Changing a minibinder against caspase-6

Target, caspase-6: MVDPAEEYKMDHKKRGVALIFNQEHFFWHLMLPERRGTNVDRDNLARRFSELGFEVKCFNNLKVEELLQQIHDASTASHVDADCFVCAFLTHGEDDHIYAFDAKIQIQTLTALFRGDKCRSLVGKPKIFIIQACRGQQHDPPVVPLDVVDHHPAVAPENVTEVDAATVHTLPAGADFLMCYSVAEGYYSHRETVYGSWYIQDLCEMLGKYGSTLELLELPLLIFVH

Starting binder: SDDSDFELFEGDNLNEYLLDIAEKYGISKKNALKMSFEYDGIAVIGIFPLGEKNALKKGVPFLVKKDDDGNLYVKIISIDEFFRRLILFLRR

The predicted pose of the binder on its target:
Amino acid sequence: MVDPAEEYKMDHKKRGVALIFNQEHFFWHLMLPERRGTNVDRDNLARRFSELGFEVKCFNNLKVEELLQQIHDASTASHVDADCFVCAFLTHGEDDHIYAFDAKIQIQTLTALFRGDKCRSLVGKPKIFIIQACRGQQHDPPVVPLDVVDHHPAVAPENVTEVDAATVHTLPAGADFLMCYSVAEGYYSHRETVYGSWYIQDLCEMLGKYGSTLELLELPLLIFVH
Amino acid sequence: SDDSDFELFEGDNLNEYLLDIAEKYGISKKNALKMSFEYDGIAVIGIFPLGEKNALKKGVPFLVKKDDDGNLYVKIISIDEFFRRLILFLRR
């Protein structure tokens, strides 16, 4: 019989870091509505991650440069003592990108920093990305005036093609990545002021359902996601 | 056999192909949750309705595998099988 203590022994001293990027406000040029209710989702997610043993770090309304700096810092930090890494984005977006305060960011730019050759201390450990995005409008972001700078896009990966981007979205970002991605039309059409995101609640319930079934010895890793 | 249930994907937009199938099961293309991970070399992708209670119990999950020539094959699986594979992924 397998020793139950050995099944729940984690070689690591810590659950890991959970980052939450919460974007309620957007620069006026983006013409994106405020995301009312997102602070409720942030607080619920932070509480749940804290209950699961994560070191939670919340960031609000970061600009692209600030958000990328935080992500880069997480990707270069040592996760040797961690079981896993969690990163959540609560913002506007489309299938292939999310918005920071002042511009869009390709999702592939974010996940690429955590591939095995870029973040060795997370090799063989779950990298969980949770993206709750609302469509603000069904068109591109506002045009940046051409005479302001050298006609550079705001922040874009140089080598992403339209076909590659569509494929990257559909398939997982790589081994050990769990991608939970939602994009909803009509930001206000299904949100109510008193409710948080239902899919985060549903995810926790479903993982709890199968976690309690598997607490009997076989899936100790699932416990930390609750 | 399980291999006989896989169908060759012949298009150029896998995401739209899966969303078209999920729409036949009543899932809005405009309001969907996608969950994806890889286990044992096979991509597991679930499409679930968004904005409903019990949304994760109403999804259409898929397996996607690639052969030696790079062709993609798609198979619909049950929701229970999706979460069993997710649990195995998280145990790694």
């Amino acid at each position: 019989m397998v020793d139950p203590a050995e099944e729940y022994k984690m070689d690591h001293k810590k659950r890991g870091v959970a980052l939450i990027f919460n974007q309620e406000h957007f620069f006026w040029h983006l013409m994106l509505p405020e995301r009312r209710g997102t602070n409720v989702d942030r607080d619920n997610l932070a509480r749940r991650f804290s209950e699961l043993g994560f070191e939670v770090k919340c960031f609000n309304n970061l600009k692209v440069e600030e958000l990328l700096q935080q992500i880069h810092d997480a990707s270069t930090a040592s996760h040797v003592d961690a079981d896993c890494f969690v990163c959540a984005f609560l913002t506007h977006g489309e299938d292939d990108h999310i918005y920071a305060f002042d511009a869009k960011i390709q999702i592939q730019t974010l996940t690429a920093l955590f591939r095995g050759d870029k973040c060795r201390s997370l090799v063989g450990k779950p990298k969980i990305f949770i993206i709750q995005a609302c469509r603000g409008q069904q068109h591109d972001p506002p045009v940046v005036p051409l005479d302001v700078v050298d006609h550079h896009p705001a922040v874009a990966p140089e080598n992403v093609t339209e076909v590659d981007a569509a494929t990257v979205h559909t398939l997982p970002a790589g081994a050990d990545f769990l991608m939970c991605y939602s994009v909803a039309e009509g930001y206000y059409s299904h949100r109510e002021t008193v409710y948080g995101s239902w899919y985060i609640q549903d995810l926790c319930e479903m993982l709890g359902k199968y976690g309690s079934t598997l607490e009997l010895l076989e899936l100790p890793l699932l416990i930390f996601v609750h | 056999s399980d291999d006989s249930d896989f169908e060759l994907f012949e298009g150029d937009n896998l995401n739209e192909y899966l969303l078209d199938i999920a729409e036949k099961y009543g899932i809005s293309k405009k309001n969907a949750l996608k969950m994806s991970f890889e286990y044992d070399g096979i991509a597991v992708i679930g499409i679930f309705p968004l904005g409903e209670k019990n949304a994760l119990k109403k999804g259409v999950p898929f397996l996607v595998k690639k052969d030696d020539d790079g062709n993609l094959y798609v198979k619909i699986i049950s929701i229970d099988e999706f979460f069993r594979r997710l649990i195995l992924f998280l145990r790694r």

All structures and binding outcomes here are computed predictions, with no measurements behind them.

1. What does E38K do to binding? Prediction: It weakens binding greatly. In the parent, the best design so far, Glu38 on the binder's first strand grazes the target's Pro172, Gly174, Ala175 and Phe177. Reversing its charge leaves no reliable pose, a result these light contacts do not explain. The starting binder remains the parent.

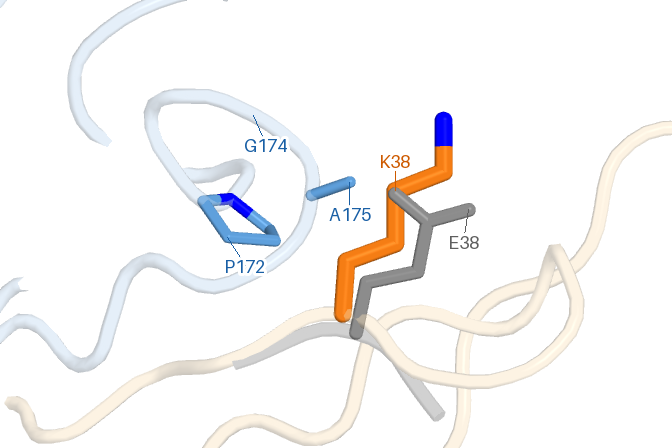
E38K laid onto the parent's pose, with the old side chain gray, the new one orange and target residues Pro172, Gly174 and Ala175 blue. These views use one predicted model apiece and draw its polar contacts as dashes; the description keeps to bonds found in a majority of the models.

2. Is L88M a good idea or a bad idea for binding? Prediction: Neither, really; binding holds steady. On the binder's second helix, neither leucine nor the more flexible methionine keeps a target contact. Binder Arg91 gains a salt bridge to target Glu7 without evident benefit, and Leu88 stays.

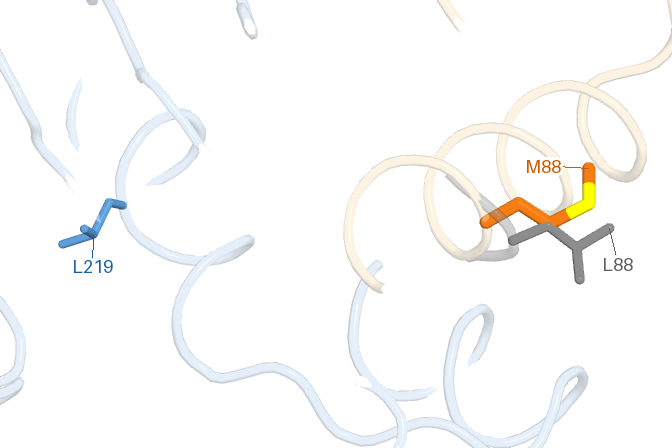
L88M, with target residue Leu219.

3. How is the binding outcome of K30D best described? Prediction: Essentially unchanged binding. Binder loop residue Lys30 rests against target Glu185, their backbones hydrogen-bonded. Aspartate keeps the packing but loses that bond and brings like charges together. The pose shifts, and new hydrogen bonds elsewhere may compensate. The change is not kept.

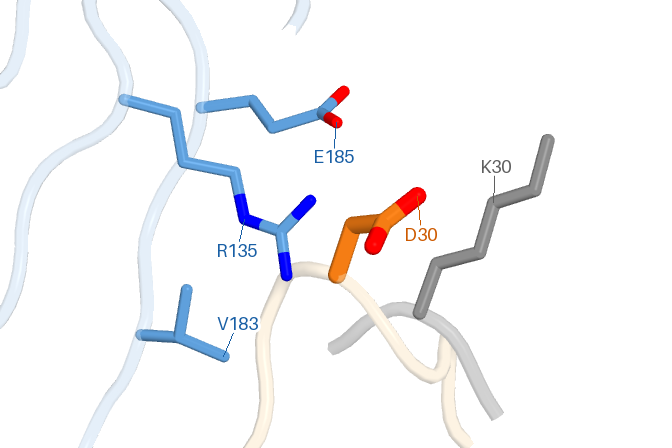
K30D, with target residues Arg135, Val183 and Glu185.

4. What does E38P do to binding? Prediction: It weakens binding severely. Glutamate's light contacts around target Pro172 give way to a complex that cannot be modelled reliably. Proline may distort the binder's strand, but lysine also fails here, suggesting that glutamate itself matters. Glu38 stays.

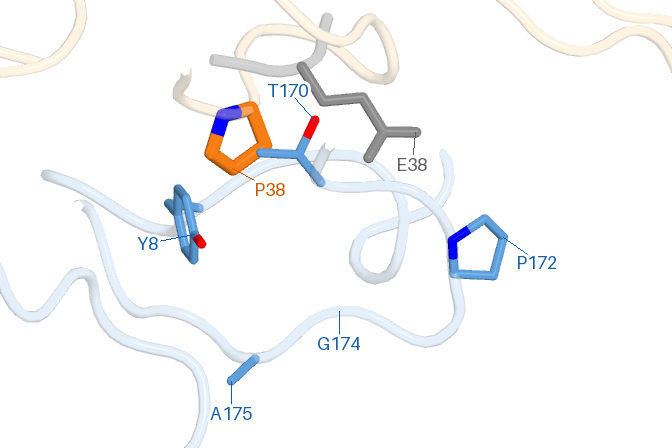
E38P, with target residues Pro172, Gly174 and Ala175.

5. K30E: good or bad for binding? Prediction: Neither; binding stays about level. Glutamate gives up the binder's backbone bond to target Glu185 and only brushes Arg135, Val183 and Ala184 in a shifted pose. Both acidic replacements are tolerated, so the positive charge seems dispensable. The parent stands.

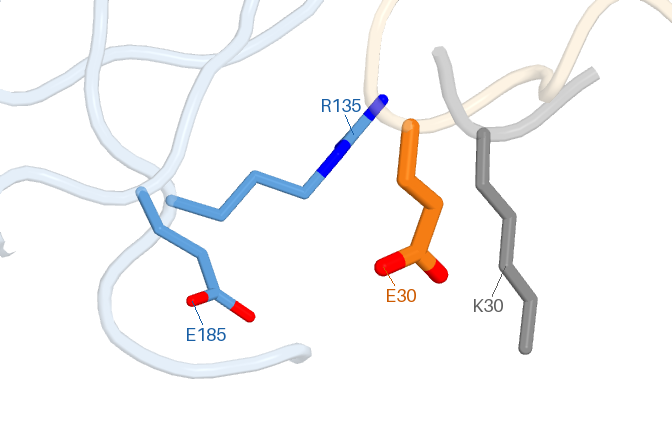
K30E, with target residues Arg135 and Glu185.

6. What is the binding outcome of A43K? Prediction: Greatly impaired binding. Ala43, on the binder's second strand, sits against target Pro172. Lysine also reaches Leu171, but binder Val64 loses that residue, and binder Asn15 loses its backbone hydrogen bond to Thr170. A long, charged side chain probably crowds this nonpolar patch, and Ala43 stays.

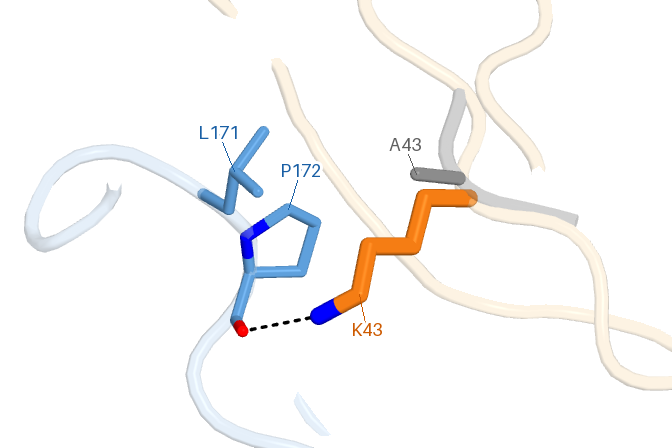
A43K, with target residues Leu171 and Pro172.

7. What does I87F do to binding? Prediction: Nothing notable; binding holds steady. Ile87, on the binder's second helix, lies against target Tyr210 and Leu214, while phenylalanine meets Tyr210 and Gly211. This looks like an even trade of packing, and it is not carried forward.

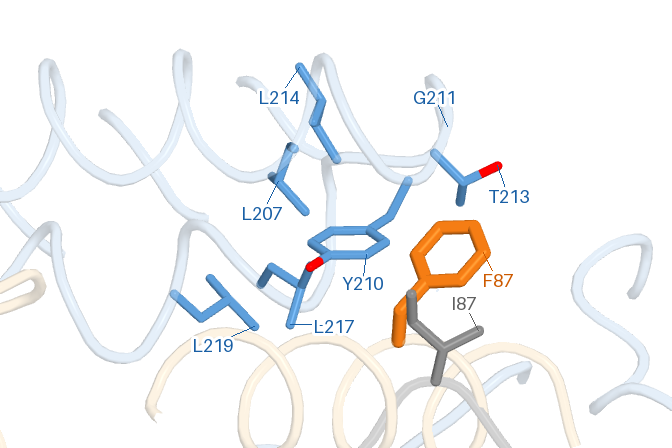
I87F, with target residues Tyr210, Gly211 and Leu214.

8. Is F89N a good idea or a bad one? Prediction: A bad one; binding drops sharply. Phe89, on the binder's second helix, nestles against target Asp176, Phe177 and Leu178. With asparagine, no dependable pose emerges, probably because a small polar amide cannot replace the ring's nonpolar surface. Phe89 stays.

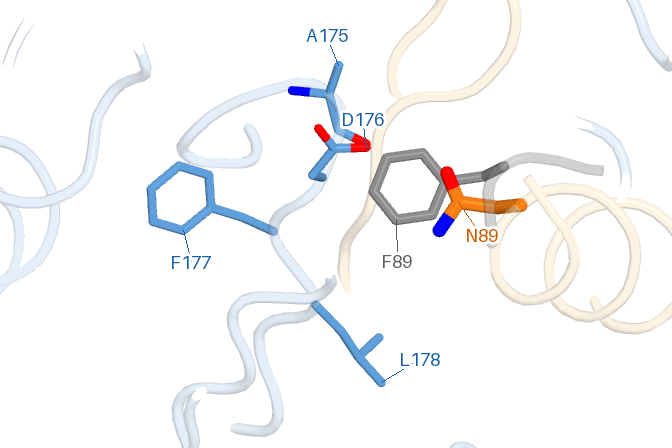
F89N, with target residues Asp176, Phe177 and Leu178.

9. How is the binding outcome of I87K best described? Prediction: Improved binding. Lysine gives up isoleucine's packing against target Tyr210 and Leu214 and finds no lasting partner. The pose shifts: binder Leu90 meets target Leu217, binder Lys29 gains a backbone hydrogen bond to Arg135, and binder Phe83 leaves Tyr210. The benefit may therefore be indirect. This design becomes the parent.

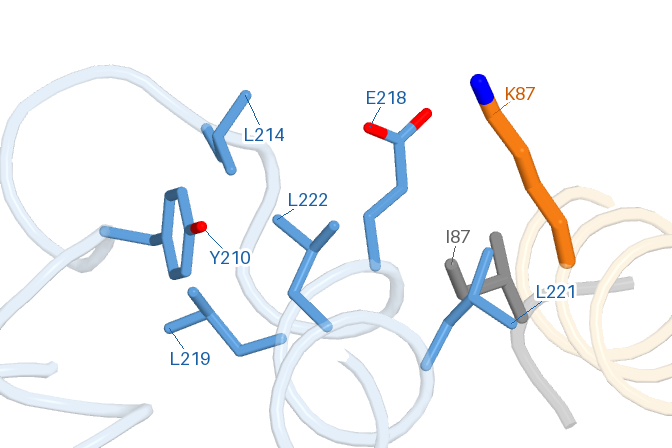
I87K, with target residues Tyr210, Leu214 and Glu218.

10. What does S36E do to binding? Prediction: It weakens binding. Ser36, on the binder's first strand, touches target Pro172 and pairs with the backbone of Met179. Glutamate keeps both contacts, adding packing and a hydrogen bond to target Tyr181. However, binder Asn15, Lys29 and Asn31 lose hydrogen bonds, so fitting the larger side chain may unsettle the wider interface. Ser36 stays.

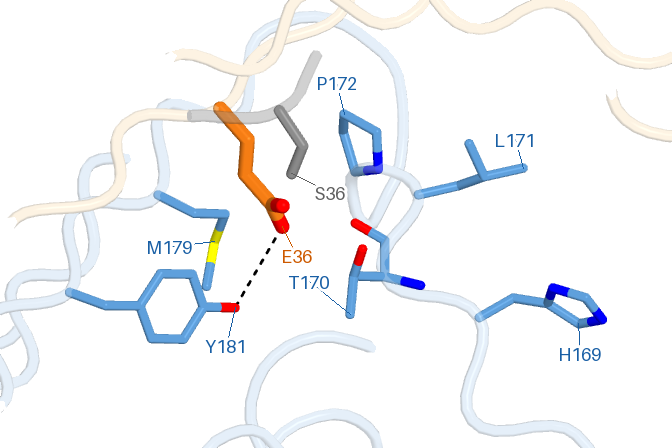
S36E, with target residues Pro172, Met179 and Tyr181.

11. N15F: good or bad for binding? Prediction: Neither, really; binding barely moves. On the binder's first helix, phenylalanine keeps asparagine's packing and backbone hydrogen bond with target Thr170 and also touches Asp95. A backbone bond needs no particular side chain, which may explain the tolerance. The parent is unchanged.

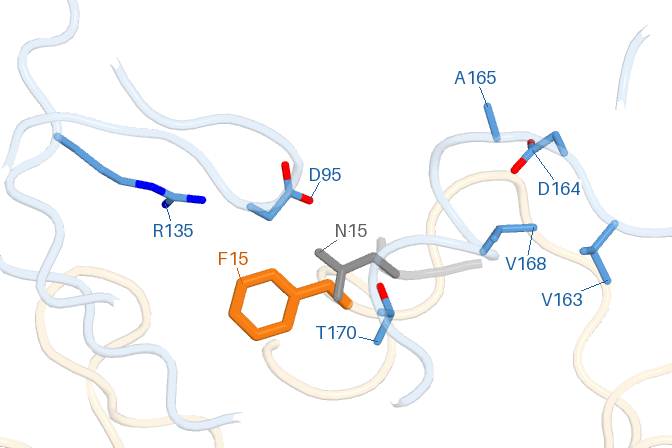
N15F, with target residues Asp95 and Thr170.

12. What is the binding outcome of R91N? Prediction: Much the same binding. Arg91, at the end of the binder's second helix, only skims target Glu6, Glu7 and Tyr8. Asparagine does likewise and also grazes Leu214, so the charge seems to contribute little despite the nearby acids. Arg91 stays.

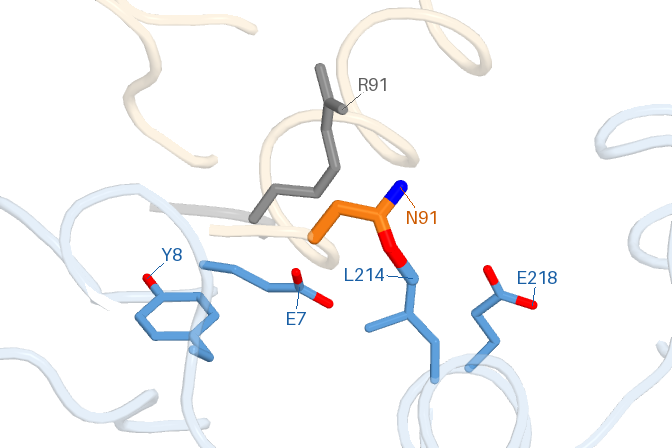
R91N, with target residues Glu7, Tyr8 and Leu214.

13. What does F89I do to binding? Prediction: It weakens binding. Isoleucine keeps the contact with target Asp176 but loses Phe177 and Leu178. Together with the asparagine result, this suggests that the site needs the ring's reach and shape as well as its nonpolar character. The change is dropped.

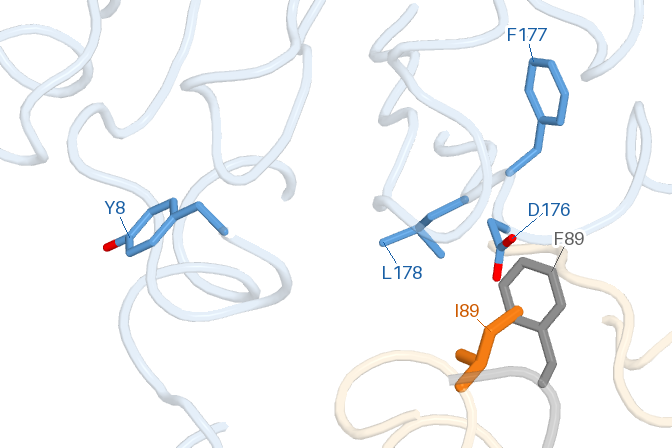
F89I, with target residues Asp176, Phe177 and Leu178.

14. Is N54S a good idea or a bad one? Prediction: Neither; binding holds steady. Binder loop residue Asn54 has no lasting target contact, and the smaller serine just reaches target Asp202. Swapping polar side chains at the fringe seems to matter little, and the parent stands.

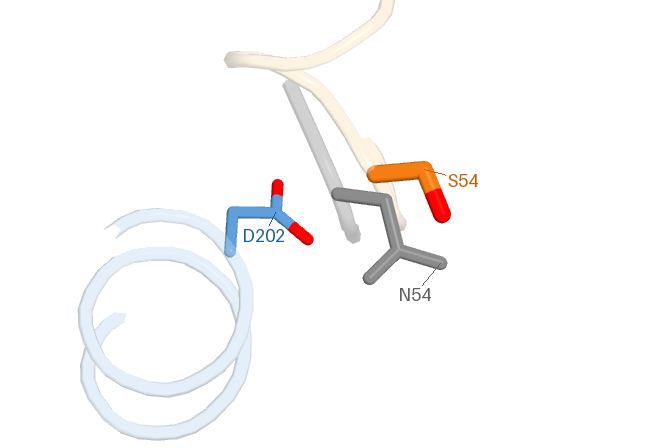
N54S, with the parent laid onto the new pose, and target residue Asp202.

15. How is the binding outcome of A32Y best described? Prediction: Improved binding. Ala32, on the binder's first strand, pairs with the backbone of target Val183. Tyrosine preserves that bond and lays its side chain against Tyr181 and Val183, plausibly covering surface that alanine cannot reach. Binder Leu50 also trades target Ser182 for Tyr199. This design becomes the parent.

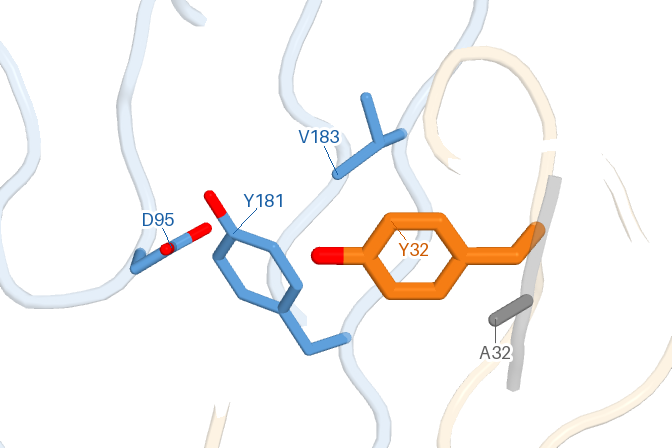
A32Y, with target residues Asp95, Tyr181 and Val183.

16. What does R84Y do to binding? Prediction: Nothing notable. Neither arginine nor tyrosine holds a target contact from this spot on the binder's second helix. Binder Leu14 and Phe83 gain packing with target Thr167 and Leu203, respectively, to no clear effect. Arg84 stays.

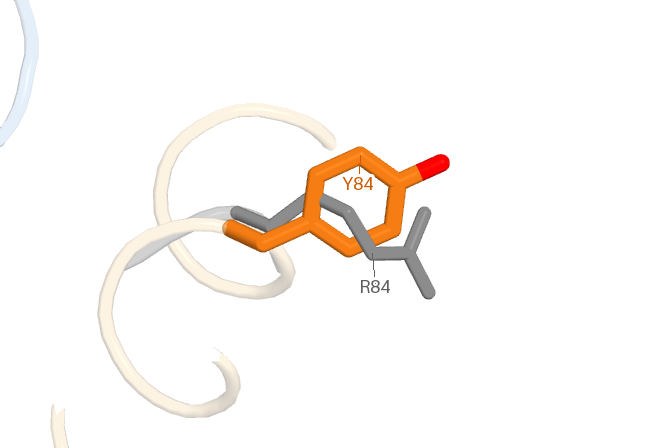
R84Y, with no target residue near enough to draw.

The best design overall carries A32Y/I87K and is predicted to bind far better than the start: SDDSDFELFEGDNLNEYLLDIAEKYGISKKNYLKMSFEYDGIAVIGIFPLGEKNALKKGVPFLVKKDDDGNLYVKIISIDEFFRRLKLFLRR

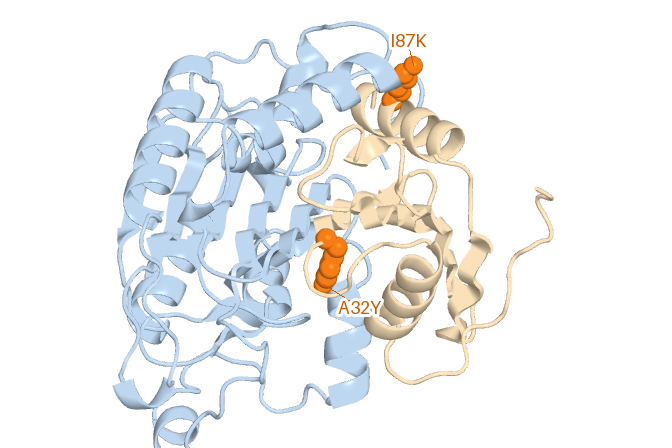
The final complex, with the target pale blue, the binder pale orange and the A32Y/I87K side chains as orange spheres.

What does this target want from a binder? The predictions favor a strand whose backbone pairs with the target's, joining binder Tyr32, Lys34 and Ser36 to Val183, Tyr181 and Met179. Nonpolar side chains surround it: binder Leu14, Ala43, Ile45 and Val64 cover target Thr170 to Pro172, while binder Leu50 and Leu56 meet Tyr199.

Among the binder residues tried, the predictions favor aromatic rings at 32 and 89, small side chains at 36 and 43, glutamate at 38 and lysine at 87. In the confidently modelled final complex, that lysine touches target Leu207 and hydrogen-bonds to its backbone. Binder positions 15, 30, 54, 84, 88 and 91 tolerate the changes tried without gain. The predictions argue against replacing Glu38 with lysine or proline, removing the ring at 89, or putting long, charged side chains at 36 or 43, beside target Pro172.